A site that mixes exposed leucines with charged and polar side chains poses a double problem: a binder must cover the greasy surface while leaving the neighboring groups either a partner or access to water. Here that site is a largely helical face of a MoaD/ThiS family protein from Nitrosopumilus sp., and the binder is an antibody Fv.

Target: MSSQIHITALYFASAKDATGRRKESIKLPEGTTIRELLLKITSIHPRITNILNTMQISVNYKVVVVDTILKEADEVALLPPVSGG

Starting design: VH: QVQLVQSGAEVKKPGASVKVSCRASGYTFDRDIFSWVRQAPGQGLEWMGWILARYDATDYSQKLQGRVTMTTDTSTNTVYMELRTLQSDDTAVYYCARTNLSDIPFPGYISGSVWGQGTTVTVSS VL: DVVMTQSPLSLPVTLGQPASISCRSSQSLVDQYGNNLLNWFQQGPGQSPRRLIYKVSNRDSGVPDRFSGSGSGTDFTLKISRVEAEDVGVYYCMQSLQVRVTFGGGTKVEIK

Structure prediction before any mutation:
């Protein structure tokens, strides 16, 4: 049995446009961080590269830091940046 | 203390391939991003692509898409860059560079904080 | 891709005098946390590039404090307060807002 986790990526707004989908299941090694997941997503969906560093990231509807370690069944949302003040 | 040691100079004919190695020492290999950057004689730096070995994740410059492949061998802490169908304008010094993911505050931030010594590839008929 | 434009192309400087290098990006380099993802690299004659400064103004380990960076958004500056002989070389800015990084064209600093 491998030490793998499965997470769900949720794509909103420009991330949905760049990936062409609303969600995606991604298999990752145990211990993977948000930072590493986002780089994996750019490899799968190269068009996201232009917006990645402007997006907000949440895990299970809670805004997180990029060093956050992912767990089995986590839902990771790529959200548009907040504009205005 | 962190070092990247690249393979030696290569002389190639047009149409051939070259595979440059970059061996990393003194740290955990599988969590780093490695980038390849080249510099033609008398010219500036041109980014070629990056690799994150643990996740089999790569991205290549559009100019080189289809001609470049980056791979790793984690048992030897080595990153490889293979450039195929060489032409004379591929003559350059090829550098590997690394960014430790723990050194950056935001995902997707790539900077070459440690560089290899460079590998000269000469393409001539 | 983000276009990085440096000026001047060549910068002859008298030893002990200041030097200033400009870098402009084709779009803002500010990320969602307010960081400006602009870096400066130095390449001495016959040497590999090395990073001097990251996130506009943070010096890497071992970089002398005569090097300083400033700017925000699209306009950035590298300053050397007193140029020393070992500072000769080509200086590059690089944006890392996008994972596909891009370099400026370079500024050659030389002693006149």

Nothing here has been measured: all structures and effects on binding are a model's predictions. H: and L: mark the binder's heavy and light chains, each numbered sequentially, and target residues have no prefix. Each candidate is built on and compared with the template, the best design so far, which changes only when a candidate outranks it.

What does H:P105V/H:F106N do in CDR-H3?

Prediction: The ranking hardly moves. Valine, like proline, only grazes R35 and V66. H:N106 gives up the phenyl ring's contact with L52 but adds a hydrogen bond to N53, perhaps an even trade.

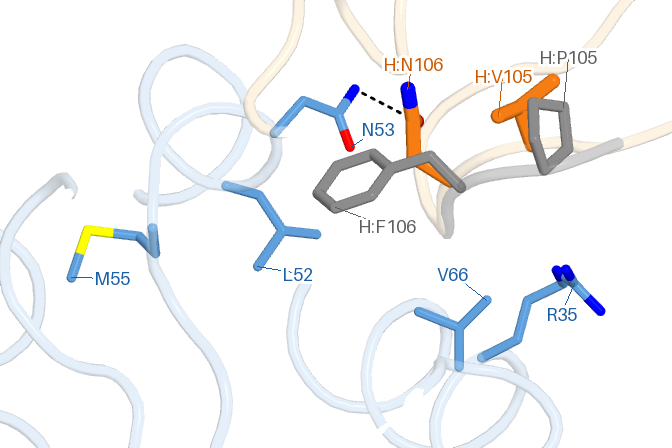
H:P105V/H:F106N near R35, L52, N53 and V66, with old side chains gray, new ones orange and target residues blue. These views use one predicted model apiece and draw its polar contacts as dashes; a bond that most other predictions lack is treated as absent in the text.

How does H:W50T/H:R54L fare in CDR-H2?

Prediction: It ranks lower. Threonine loses the tryptophan's contact with L39. Leucine only brushes P29 and cannot donate the arginine's hydrogen bond to the E30 backbone. H:F106 also leaves L52, and any of these losses could contribute.

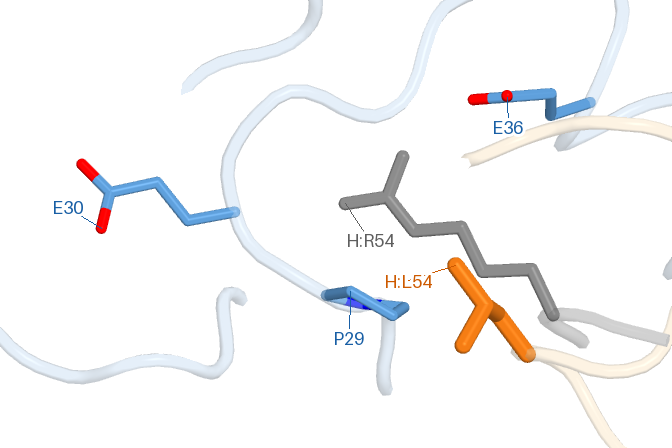
H:R54L beside P29, E30 and E36.

What follows from H:I104P in CDR-H3?

Prediction: This candidate outperforms the template in silico and takes its place. Isoleucine lies against R35 and bonds to it through the backbone, whereas proline has no lasting target contact. Instead, H:F106 moves from L52 and N53 to R35, H:Y109 meets R35 and L39, and H:L101 leaves E36. Proline restricts the backbone, so the benefit probably comes from reshaping the loop.

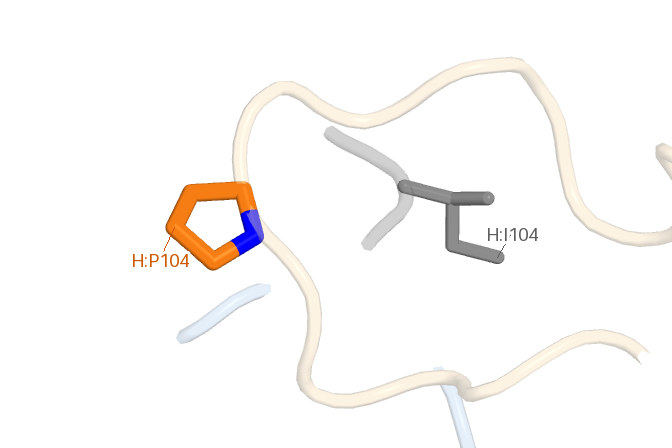
H:I104P, with the earlier binder overlaid on the new pose.

And H:Y55H/H:T58R in CDR-H2?

Prediction: The pair is computed to be favorable and is carried forward. The smaller histidine ring loses L28 and a hydrogen bond to E36, but still rests against P29, T32 and E36, and the bonds to T32 and K40 survive. H:R58 keeps the backbone bond to S43, while H:D56 gains one to K40 and H:Y109 leaves R35. The loop may sit better, though neither replacement can be credited alone.

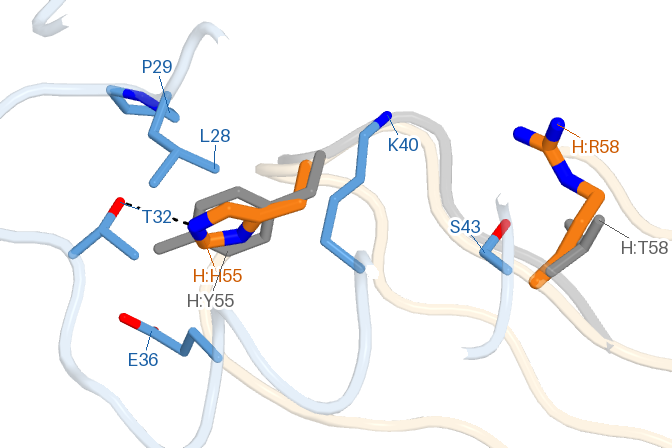
H:Y55H/H:T58R with L28, P29, T32, E36, K40 and S43.

What happens with H:R31Y/L:L97A, in CDR-H1 and CDR-L3?

Prediction: Binding is predicted to diminish. Tyrosine cannot reproduce the arginine's salt bridge to E36, while alanine preserves the backbone bond to N53. The lost charge pair is the likelier cause.

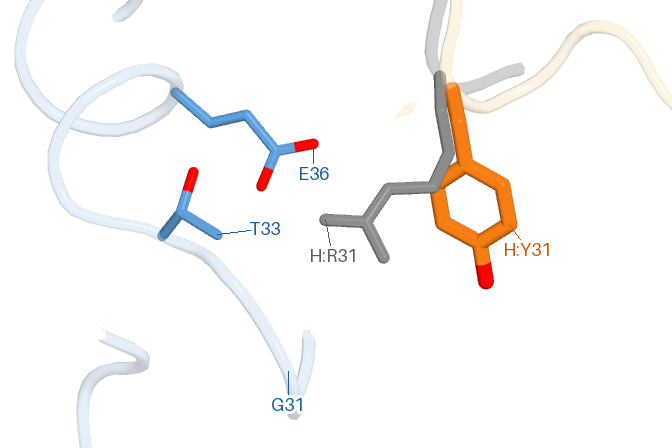
H:R31Y near G31, T33 and E36.

What about H:R31Y/L:Q32N, in CDR-H1 and CDR-L1?

Prediction: It underperforms in silico. The E36 salt bridge disappears again. L:Q32 lies along N53 and bonds to the M55 backbone, whereas the shorter asparagine bonds to the N53 backbone. The shared H:R31Y is suspect, though never tested alone.

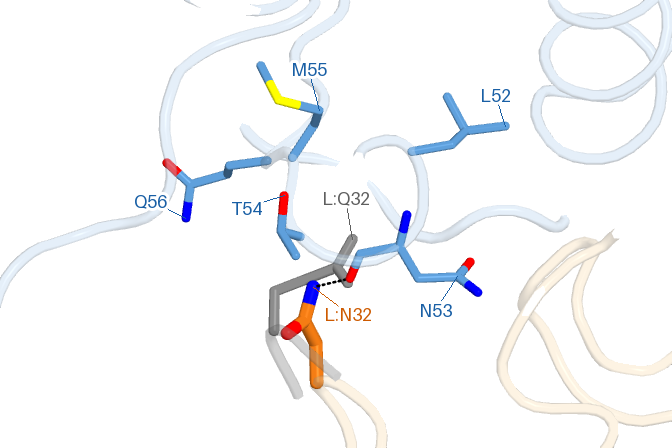
L:Q32N beside N53, T54 and M55.

How does H:F106Q/L:Q98H, spanning both CDR3 loops, compare?

Prediction: It ranks about level. Glutamine loses the ring's contact with V66 and only skims R35. Histidine retains the contact and hydrogen bond with N50 and adds a bond to its backbone, possibly compensating.

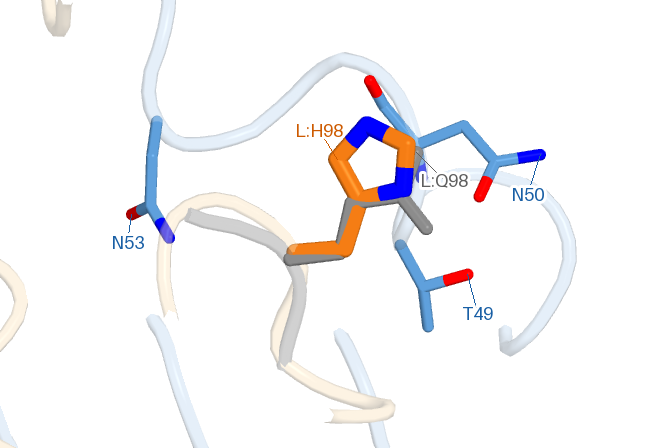
L:Q98H with T49, N50 and N53.

What is the effect of L:L97K/L:Q98Y in CDR-L3?

Prediction: The pair is computed to be roughly neutral. Lysine keeps the bond to N53, which uses the binder's backbone. Tyrosine stays against N50 without the glutamine's hydrogen bond, suggesting that this bond is dispensable.

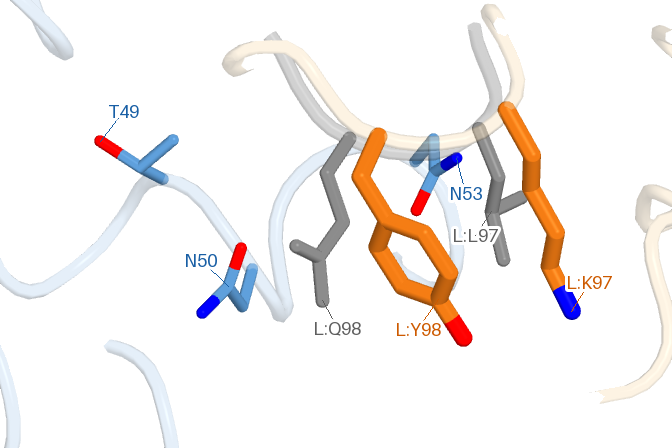
L:L97K/L:Q98Y near T49, N50 and N53.

What does H:L52K do in CDR-H2?

Prediction: The rank is essentially unchanged, so the template stays. Lysine's hydrocarbon stem preserves the leucine's contact with L39, and its amine forms a salt bridge with E36. The cost of taking water away from both charges may offset the new pairing.

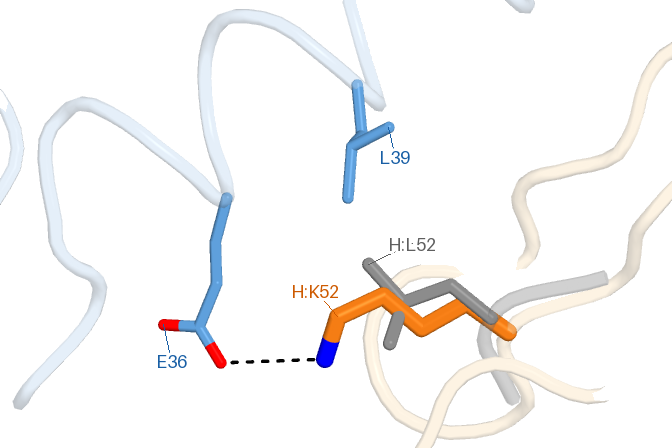
H:L52K with E36 and L39.

And H:L52K/H:G112L, which also alters CDR-H3?

Prediction: This combination is predicted to boost binding and becomes the template. Lysine again spans E36 and L39. Neither glycine nor leucine at H:112 steadily touches the target, yet this replacement is all that separates the candidate from the previous one. It may act through loop shape: H:G108 gains a backbone bond to R35 and H:Y109 reaches R35 and L38, while H:L101 releases L39.

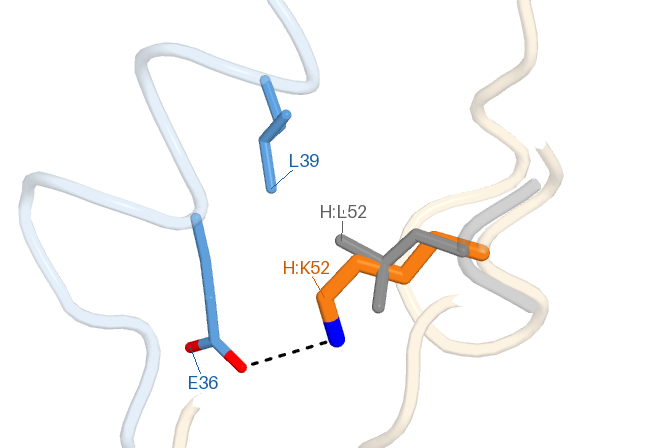
H:L52K beside E36 and L39 in the paired candidate.

Where does H:G108V/L:L97T, in the two CDR3 loops, rank?

Prediction: Lower than the template. Valine meets L39 and L52, and its backbone bonds to N53 instead of R35. Threonine trades the leucine's contact with N53 for a backbone bond. Meanwhile H:Y109 loses R35, L38 and L39, which plausibly outweighs the gains.

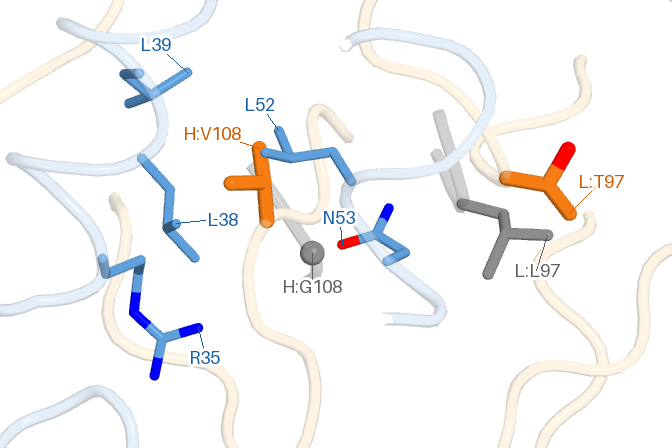
H:G108V/L:L97T among R35, L38, L39, L52 and N53.

What comes of H:A57V/H:L101I, in CDR-H2 and CDR-H3?

Prediction: It is computed to be strongly unfavorable. Isoleucine keeps the leucine's contact with R35. Valine adds S43 to the alanine's contact with K40, but the flanking backbone bonds, H:D56 to K40 and H:R58 to S43, vanish, and L:R100 leaves T49. The branched valine may pry CDR-H2 off the helix.

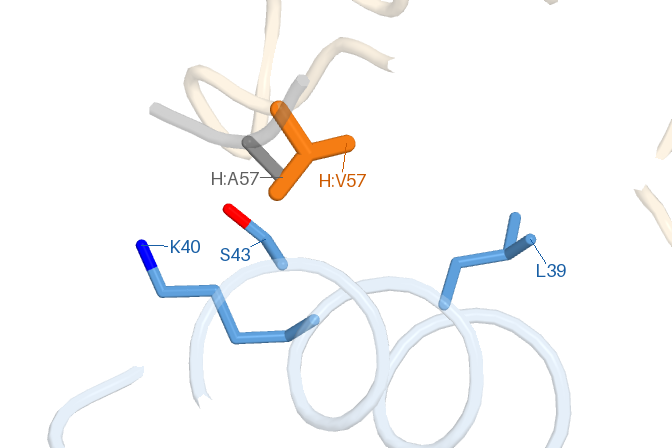
H:A57V near L39, K40 and S43.

How does H:A57S/L:Q32E, in CDR-H2 and CDR-L1, fare?

Prediction: It ranks far lower, and the binder adopts a different pose. Serine leaves K40 and merely grazes S2. Glutamate abandons the glutamine's bonds to N53 and M55 for a salt bridge with K27. Either the added polarity or the new charge could drive the shift.

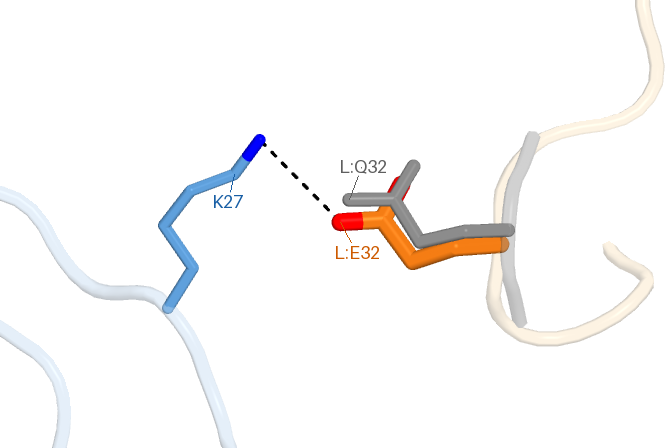
L:Q32E and K27, with the earlier binder overlaid on the new pose.

What does H:F106H do in CDR-H3?

Prediction: It performs much like the template in silico. The phenylalanine by now only brushes R35, so a histidine without steady contact probably has little to lose.

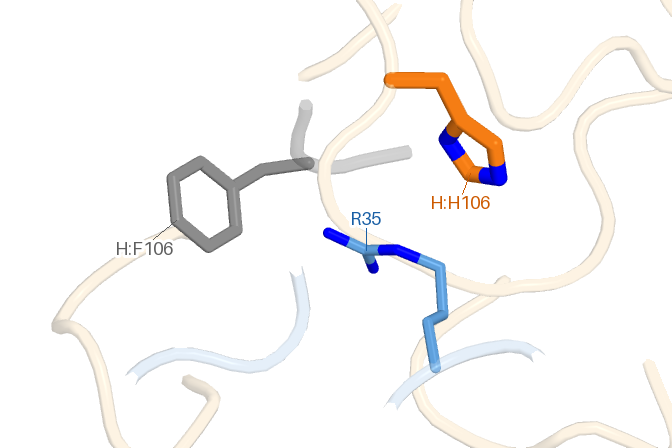
H:F106H near R35.

What about H:G108E/L:V99Y in the CDR3 loops?

Prediction: Little change in binding is expected. Glutamate loses the glycine's backbone bond to R35, and H:Y109 leaves L38 and L39. However, L:Y99 covers L38, L39, T42 and N53, where valine reaches only L39. One tyrosine may be standing in for the other.

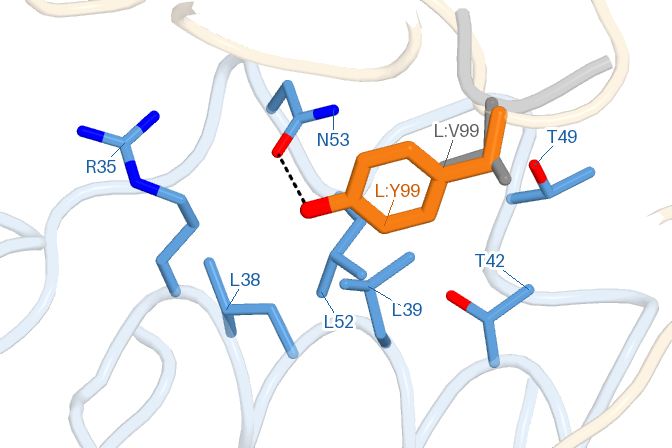
L:V99Y with L38, L39, T42 and N53.

What happens with H:R58Y/L:R100L, in CDR-H2 and CDR-L3?

Prediction: The candidate underperforms severely in silico. In the template, H:R58 bonds to S43 through its backbone and L:R100 leans on T49. With both arginines replaced, the binder cannot be placed reliably, so contacts cannot explain the result.

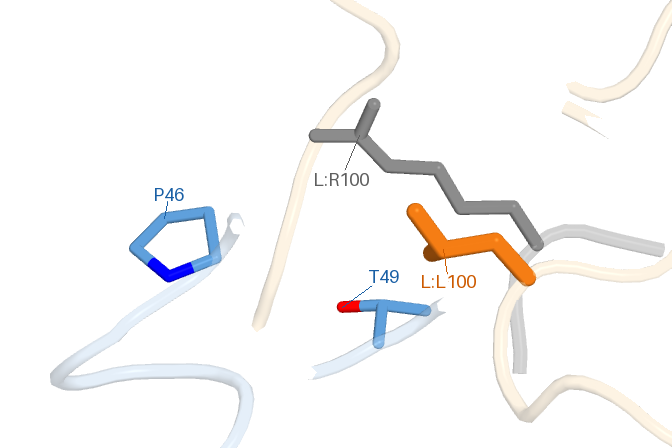
L:R100L with P46 and T49.

How does H:L101I/L:L97G, in the CDR3 loops, compare?

Prediction: It ranks about the same. Isoleucine keeps R35 and adds L39, while glycine exchanges the leucine's contact with N53 for a backbone bond. This tolerance points to H:A57V as the likelier problem in H:A57V/H:L101I.

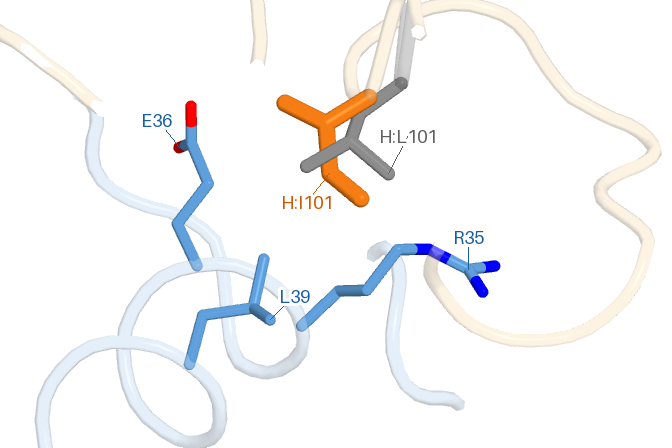
H:L101I beside R35, E36 and L39.

The best design overall carries H:L52K/H:Y55H/H:T58R/H:I104P/H:G112L. It ranks far higher than the start, and its interface is predicted with confidence.

Final design: VH: QVQLVQSGAEVKKPGASVKVSCRASGYTFDRDIFSWVRQAPGQGLEWMGWIKARHDARDYSQKLQGRVTMTTDTSTNTVYMELRTLQSDDTAVYYCARTNLSDPPFPGYISLSVWGQGTTVTVSS VL: DVVMTQSPLSLPVTLGQPASISCRSSQSLVDQYGNNLLNWFQQGPGQSPRRLIYKVSNRDSGVPDRFSGSGSGTDFTLKISRVEAEDVGVYYCMQSLQVRVTFGGGTKVEIK

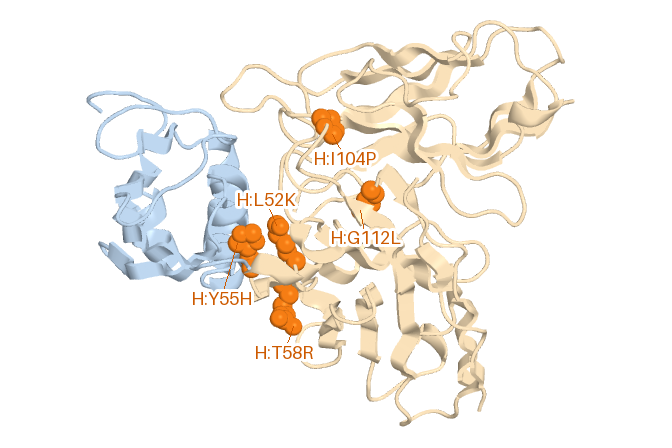
The final complex, with the target pale blue, the binder pale orange and side chains that differ from the start as orange spheres.

What, then, does this target want from a binder?

The predictions favor a nonpolar and aromatic cover over L39 and its neighbors, supplied by H:I33, H:W50, H:Y109 and L:V99, with an aliphatic side chain at H:101 against R35. Around it they favor polar partners: a positive charge near E36 (H:R31 in earlier templates, H:K52 in the final one), H:R54 at the E30 backbone, a hydrogen-bonding ring at H:55 for T32, and a neutral glutamine at L:32 for N53 and M55.

Loop shape appears to matter too. H:P104 and, alongside H:K52, H:L112 are favored without steady target contact, and a small alanine at H:57 seems to let CDR-H2 bond to K40 and S43 through its backbone. H:106, L:97 and L:98 accept varied side chains. With the caution due to paired replacements, the predictions argue against trimming H:W50 and H:R54 together, tyrosine at H:31, enlarging H:A57, shortening or charging L:Q32, removing both H:R58 and L:R100, and displacing H:Y109 without another ring to cover L38 and L39.